Side-chain swaps in a nanobody against a PilZ domain-containing protein

Target, a PilZ domain-containing protein from Myxococcota: MTSPLSKDTPIARSLARSRGKGSALSTGSNASTGRRVHERFERRLKVIVHHDGRQIETITRNISLGGMYLVANECLPYGAKVELEIYLPALKEDVKVAAIVRWEKPDGMGVQFGSLRAREVWAFNQLFKSAVGE

Starting nanobody (both chains are numbered sequentially): QVQLVESGGGLVQAGGSLRLSCAASGSISGFHLMGWYRQAPGKQRELVAAITSGGIIYYADSVKGRFTLSRDNAKNTVYLQMNSLKPEDTAVYYCNVDLRDEYWGQGTQVTVSS

The predicted pose of the binder on its target:
């Protein structure tokens, strides 16, 4: 059984503006291209970014089914291929997810996921439904 | 097992400052987060600030520039310096350690009067 994780969307292009509420950050579609935008959620996960034998500790600023905004002391260049090591609470295990760096920010970087497995999509959705701290 | 001891809450006038402390004991190793959440009446608990084992610090937008998180690694203690406090900062503040499981303090009340 396949789960259509369907559309990749850039995460960061619309988030530089009026943010800061503790709810899901819905900015609507990214209208300039007509592409659909995955809803973004302000959730904090620890993520280790693996690139060229290095490990970078990061925290998510927000997450969608298409990718993540990662807070980090360094940013990798656009197009860098990375492996994300993520502990997903609903699975109680670490997973490794391929991703590509899509934009830079002064406080970090944005990454777009490659393929997510159905169990990973499910686990992210459990995280998005849960109240913080439970 | 990780045990957390919080201190430093209280009542303060708007514009004032408080410093929260959280000392962690027990086994903490590997990639983890340590920091503070808060919960105001009728609202969901929200992350205020967190620091990774490697020193990356996150701040919520609502506190950036006013709050400073720091960590004393020798004591496994984090401090939250809260300056320019606003009534909107009134909440119970919870220390948190996020390893594979999450560990929580009992909470300390911060009340900012206008």
């Amino acid at each position: 059984m396949t789960s259509p994780l369907s559309k990749d969307t850039p995460i960061a292009r619309s988030l530089a503006r009026s943010r800061g509420k503790g709810s899901a950050l819905s900015t609507g579609s990214n209208a300039s291209t007509g592409r659909r935008v995955h809803e973004r959620f302000e959730r904090r996960l620890k993520v280790i970014v693996h690139h060229d034998g290095r490990q970078i500790e990061t925290i998510t600023r927000n997450i969608s089914l298409g990718g993540m905004y990662l807070v980090a002391n360094e940013c990798l260049p656009y197009g860098a291929k990375v492996e994300l090591e993520i502990y997903l609470p609903a699975l109680k295990e670490d997973v490794k997810v391929a991703a590509i760096v899509r934009w830079e920010k002064p406080d970090g970087m944005g990454v777009q996921f490659g393929s997510l497995r159905a169990r990973e999509v499910w686990a992210f959705n459990q995280l998005f439904k849960s109240a913080v701290g439970e | 097992q990780v045990q957390l001891v919080e201190s430093g809450g209280g009542l303060v006038q708007a514009g004032g400052s408080l410093r929260l402390s959280c000392a962690a004991s027990g086994s903490i190793s590997g990639f983890h987060l340590m920091g503070w959440y808060r919960q105001a009446p009728g609202k969901q608990r929200e992350l205020v600030a967190a620091i990774t084992s490697g020193g990356i610090i996150y701040y919520a937008d609502s506190v950036k520039g006013r709050f400073t998180l720091s960590r004393d690694n020798a004591k496994n203690t984090v401090y939250l310096q809260m300056n320019s406090l606003k009534p909107e900062d009134t909440a119970v503040y919870y220390c948190n350690v996020d390893l594979r499981d999450e560990y929580w303090g009992q909470g300390t009340q911060v009340t900012v009067s206008s």

All structures and effects on binding described here were predicted by computation, and none was measured.

1. The first mutant carried Y58→E in CDR2, where the tyrosine had hydrogen-bonded to target R44 and lain against both R44 and R61. The swap was predicted to stabilize the complex. Glutamate formed salt bridges with both arginines and reached target V71, while the pose shifted and binder T52 and G54 lost their hydrogen bonds to target E57. Placing a negative charge between positive ones probably outweighed that loss. This mutant became the incumbent, the best design so far and the base for further swaps.

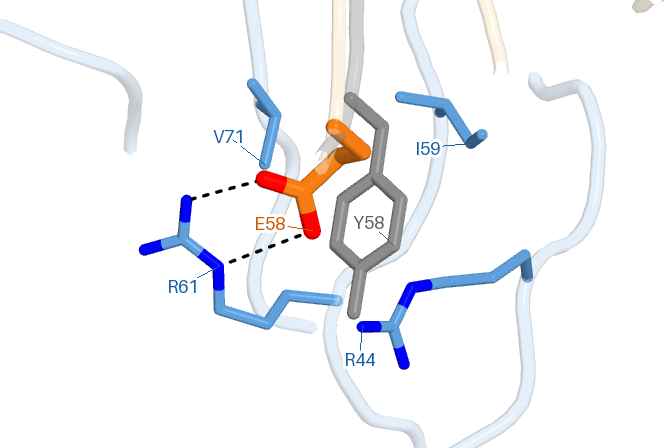
Y58→E with target R44, I59, R61 and V71; in the close-ups the old side chain is gray, the new one orange and the target's residues blue. In every panel, a dashed line is a polar contact in that particular model; some don't hold up in repeat predictions, and the text doesn't count them.

2. D98→M replaced a CDR3 aspartate that formed a salt bridge with target K46. The change was computed to be unfavorable. Methionine settled against target R44, L45 and I59, and in the shifted pose binder F31 left target K46, V47 and I48 for T58 and I59. The new nonpolar contacts apparently did not repay the lost charge pair.

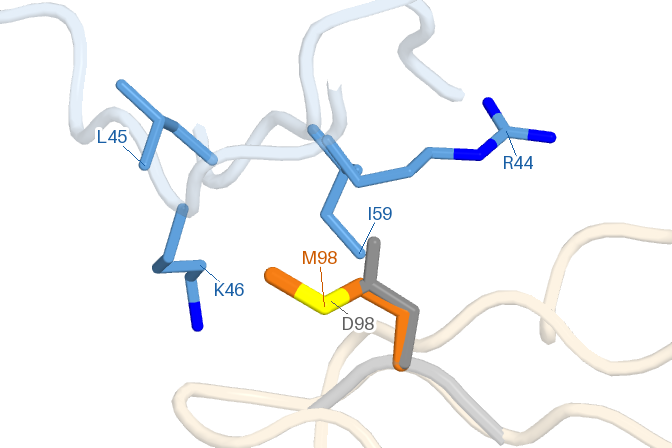
D98→M with target R44, L45, K46 and I59, the old binder laid onto the new pose.

3. G54→F/D98→E altered both a CDR2 glycine that only grazed target E57 and N73 and the aspartate paired with target K46. Together the swaps were predicted to destabilize the complex severely. No reliable binding arrangement emerged. The ring may have crowded the target, or the longer acid may have been misplaced for K46, but this mutant could not separate the two effects.

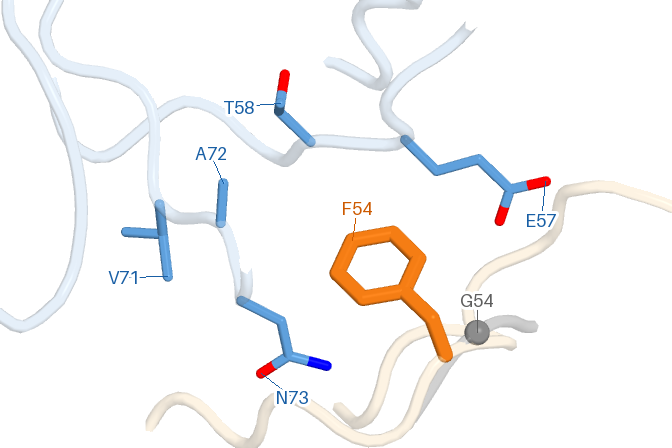
G54→F with target E57, T58, V71, A72 and N73.

4. In CDR2, I56→S exchanged an isoleucine resting on target V71 and A72 for a small polar residue. The computed effect was strongly unfavorable. Serine kept contact with A72 and hydrogen-bonded to the backbone of target E57 and N73, but it lost V71, and as the pose moved, binder R45 parted from target V132. The site seemed to need nonpolar bulk more than extra hydrogen bonds.

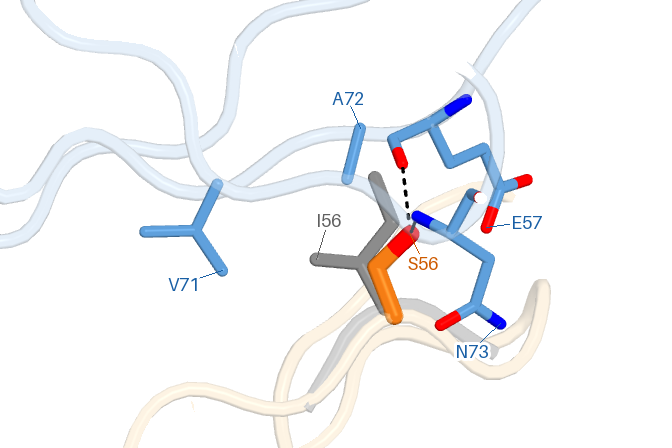
I56→S with target E57, V71, A72 and N73, the old binder laid onto the new pose.

5. The neighboring swap I57→T involved a CDR2 residue with no persistent contact with the target. Predicted stability was essentially unchanged. Threonine made no lasting contact either, which probably explained why polarity mattered so little here. The incumbent kept its isoleucine.

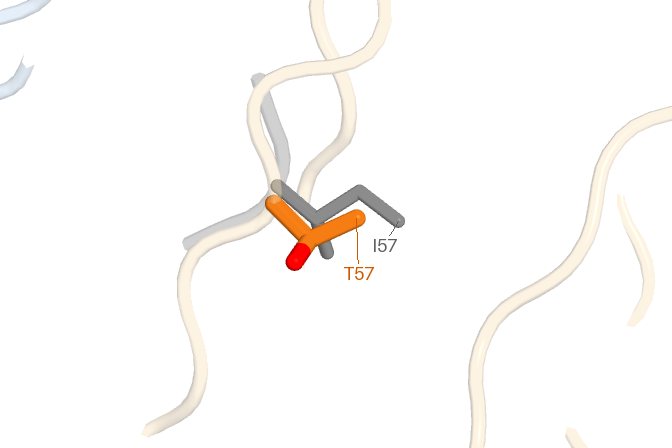
I57→T, with no target residue close enough to be drawn.

6. R100→W substituted a CDR3 arginine that lay against target Y87 and formed a salt bridge with target D94. A large destabilization was predicted, and the mutant could not be placed on the target with confidence. Tryptophan offers a broad ring but no charge, so the likely costs were the lost pairing with D94 and a rigid shape where a flexible chain had fitted.

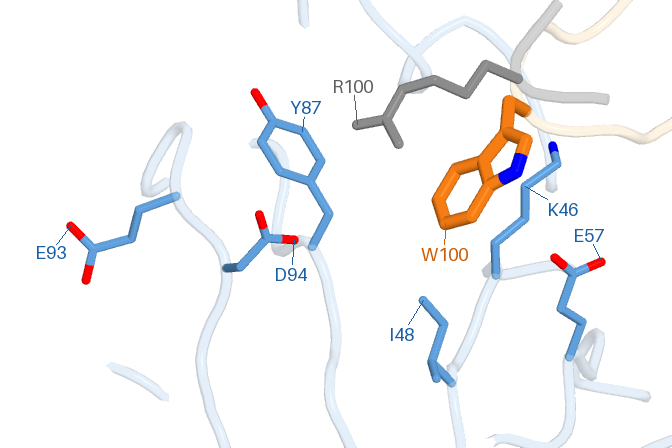
R100→W with target K46, I48, E57, Y87, E93 and D94.

7. L33→Y/Y59→F changed a CDR1 leucine in contact with target K46 and I59, along with a CDR2 tyrosine that just brushed target R44. The pair was computed to be highly unfavorable. The prediction gave no dependable pose. A ring at binder position 33 was the more plausible cause, since position 59 only lost a hydroxyl at the margin of the interface, but neither swap was tested alone.

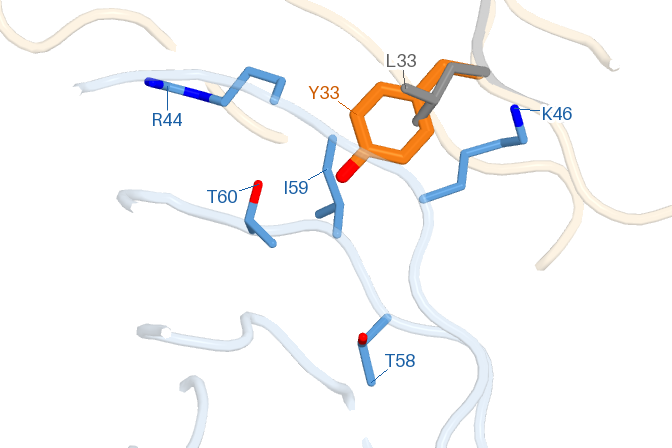
L33→Y with target R44, K46, T58, I59 and T60, the mutant laid onto the earlier design's pose.

8. L33→Q put a polar amide in place of the same leucine beside target K46 and I59. This was predicted to destabilize the complex greatly. Glutamine only skimmed target R44, K46 and I59; the pose shifted, and binder T52 and E58 lost touch with target I59 and V71, respectively. Leucine's compact, branched hydrocarbon was probably a better match for target I59 and the aliphatic stem of the lysine.

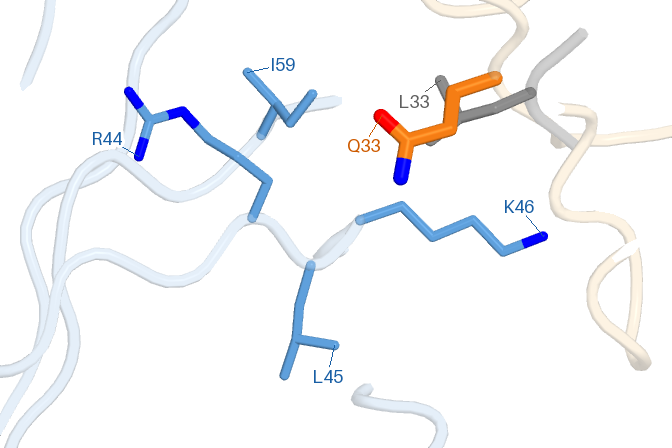
L33→Q with target R44, L45, K46 and I59.

9. L99→V shortened a CDR3 residue whose backbone hydrogen-bonded to target K46. The swap was computed to be about neutral. Valine preserved the bond, as might be expected of an interaction made by the main chain. The incumbent was retained.

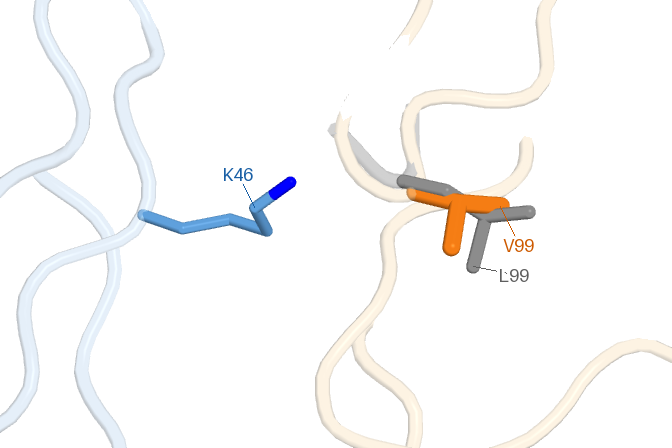
L99→V with target K46.

10. G54→I added a branched side chain at the CDR2 glycine that lightly touched target E57 and N73. The prediction was a large loss of stability. Isoleucine pressed against E57, and binder F31 lost contact with target V47. A hydrocarbon is a poor neighbor for a carboxylate, and the loop may also have needed glycine's backbone freedom. The result suggested that bulk at this position could have been enough to explain mutant 3.

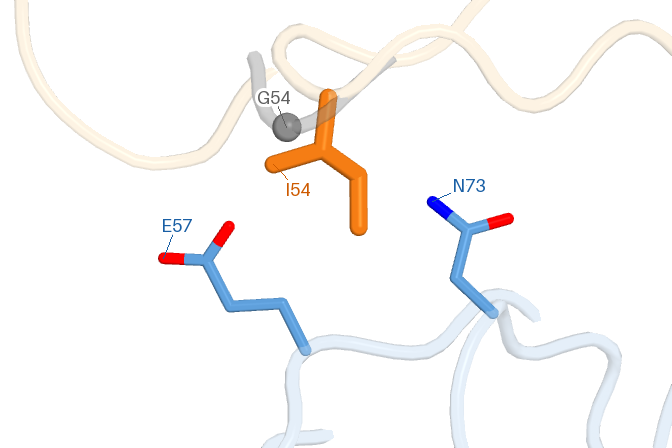
G54→I with target E57 and N73.

11. In CDR1, H32→R replaced a histidine that made only glancing contact with target K46. The swap was computed to be favorable. Arginine extended along target K46 and Y87, and the pose adjusted: binder L33 gained target L45, and binder T52 reached K46 and recovered its hydrogen bond to target E57, while binder F31 withdrew from target K46, V47 and I48. The benefit probably came from the longer side chain's reach and this reseating, as no new salt bridge appeared. The mutant became the incumbent, now carrying R32 and E58.

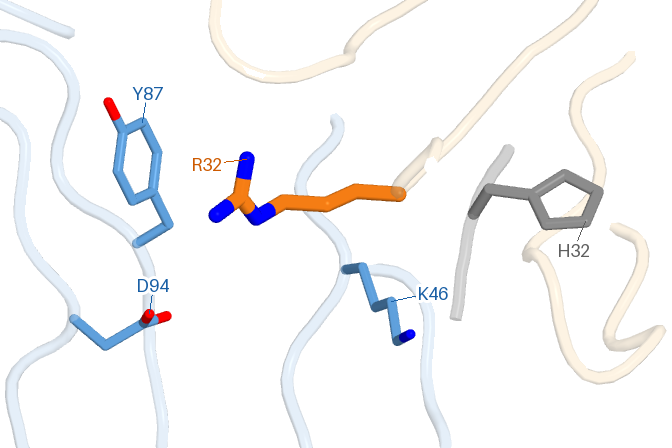
H32→R with target K46, Y87 and D94.

12. L33→F enlarged the CDR1 leucine, which by now nestled against target R44, L45 and I59. It was predicted to destabilize the complex. The nanobody adopted a different pose, with the ring against target K46, I48, E57, T58 and I59. Taken with the tyrosine and glutamine mutants, this suggested that the site required leucine's size and shape as well as its nonpolar character.

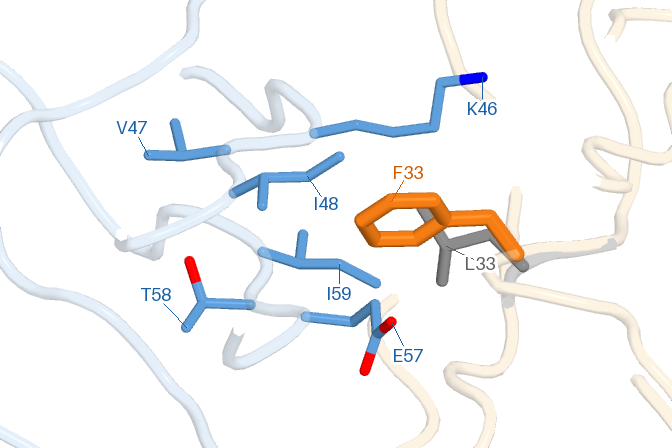
L33→F with target K46, V47, I48, E57, T58 and I59, the old binder laid onto the new pose.

13. T52→Y introduced a phenol at a CDR2 threonine that touched target K46, E57 and I59 and hydrogen-bonded to E57. The computed outcome was very unfavorable, and no credible pose was found. Tyrosine also has a hydroxyl, but carries it much farther from the backbone, on a ring that was probably too large for this closely surrounded position.

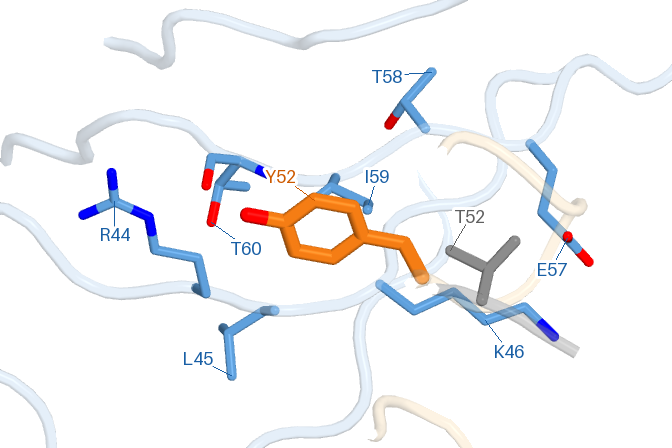
T52→Y with target R44, L45, K46, E57, T58, I59 and T60, the mutant laid onto the earlier design's pose.

14. T52→V kept the shape of that threonine while exchanging its hydroxyl, the group bonded to target E57, for a methyl. A marked destabilization was predicted. Valine still touched target K46 and I59 but lost E57, and in the shifted pose binder L33 left target L45 and binder I56 left E57. Because the side chain's size hardly changed, the missing hydrogen bond was the likeliest cause.

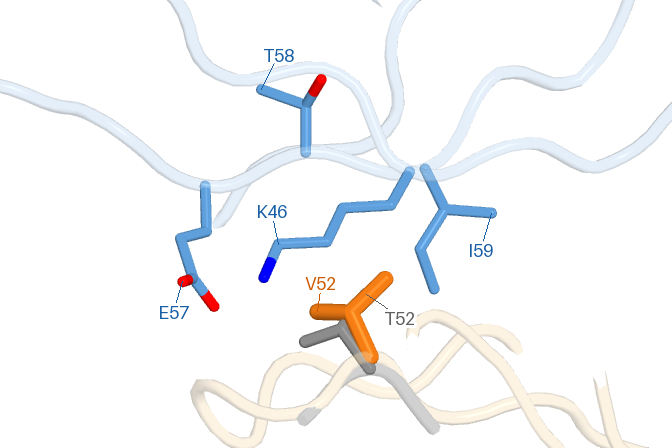
T52→V with target K46, E57, T58 and I59, the old binder laid onto the new pose.

15. R32→I placed a shorter, branched residue where the CDR1 arginine ran along target K46 and Y87. This mutant was computed to be unfavorable. Isoleucine scarcely reached K46 and missed Y87. Binder F31 returned to target K46 and I48, whereas binder L33 lost target R44 and L45 and binder T52 lost K46. This partial reversal of mutant 11 supported the idea that arginine's reach helped set the pose.

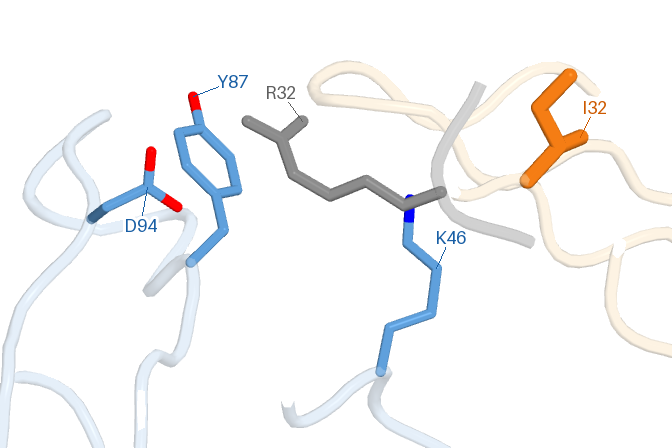
R32→I with target K46, Y87 and D94.

16. R32→W/R100→F made two arginines aromatic: the one in CDR1 contacting target K46 and Y87, and the one in CDR3, which now only grazed Y87. The combination was predicted to be strongly destabilizing. Its position on the target remained uncertain. Removing both positive charges near target D94, or crowding Y87 with rigid rings, might have been responsible, though neither swap could be singled out.

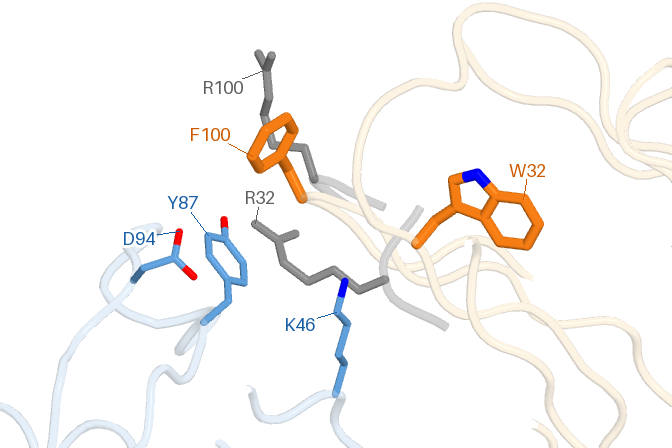
R32→W/R100→F with target K46, Y87 and D94, the mutant laid onto the earlier design's pose.

17. T52→S/I56→V trimmed a carbon from each of two CDR2 residues. The threonine had touched target K46, E57 and I59, with a hydrogen bond to E57, and the isoleucine now lay against target E57, I59 and N73. The pair was predicted to stabilize the complex. Serine kept the hydrogen bond and the contact with I59, while valine met E57, I59 and V71. Framework residues Y37 and R45 of the binder gained contact with target V132, and binder R100 hydrogen-bonded to the backbone of target K92. Smaller side chains of the same chemistry may have let the nanobody seat better, although the credit could not be divided between them. Both swaps passed into the new incumbent.

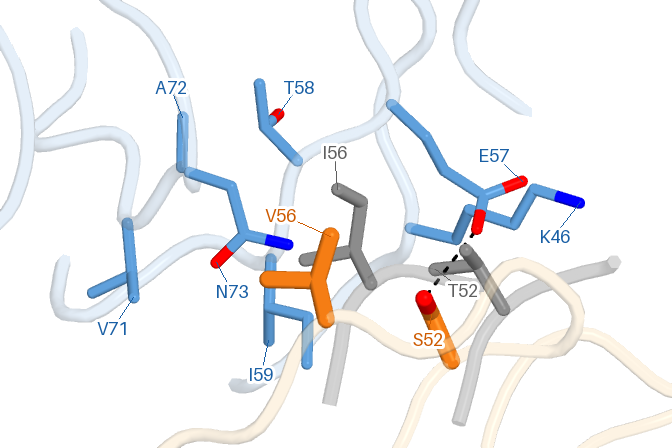
T52→S/I56→V with target K46, E57, T58, I59, V71, A72 and N73.

The best design overall was mutant 17, which carried H32→R/T52→S/I56→V/Y58→E. It was computed to be far more favorable than the starting nanobody, and its interface was predicted with confidence.

Final sequence: QVQLVESGGGLVQAGGSLRLSCAASGSISGFRLMGWYRQAPGKQRELVAAISSGGVIEYADSVKGRFTLSRDNAKNTVYLQMNSLKPEDTAVYYCNVDLRDEYWGQGTQVTVSS

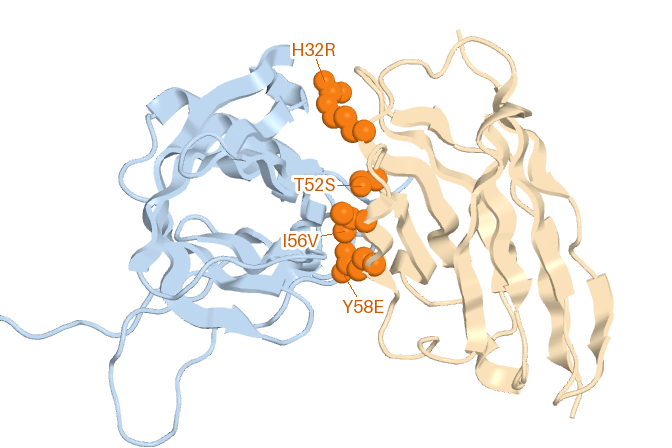
The whole final complex, with the target pale blue, the binder pale orange and the side chains that differ from the start as orange spheres.

For this target, the predictions favored an acid at binder position 58 to pair with target R44 and R61, and a long arginine at 32 to lie along target K46 and Y87. Between these, they favored closely fitted residues around target E57 and I59: leucine at binder position 33, a short hydroxyl-bearing side chain at 52, glycine at 54, and a branched nonpolar residue such as valine at 56.

In CDR3, the predictions preferred keeping R100, which finally bonded to target Y87 and K92, and D98, although its early salt bridge to target K46 was not among the final contacts. Binder framework residues Y37, R45 and W104 covered target V132, and L47 met target R44, but none was varied. Binder positions 57 and 99 tolerated the one swap tried at each.

The predictions argued against adding bulk at binder positions 33, 52 and 54, making 33 or 56 polar, removing the hydroxyl at 52, and giving up the charged side chains at 32, 98 and 100. Every mutant that introduced an aromatic residue was computed to be unfavorable, so matched charges and a snug fit appeared to serve this surface better than larger hydrophobic groups.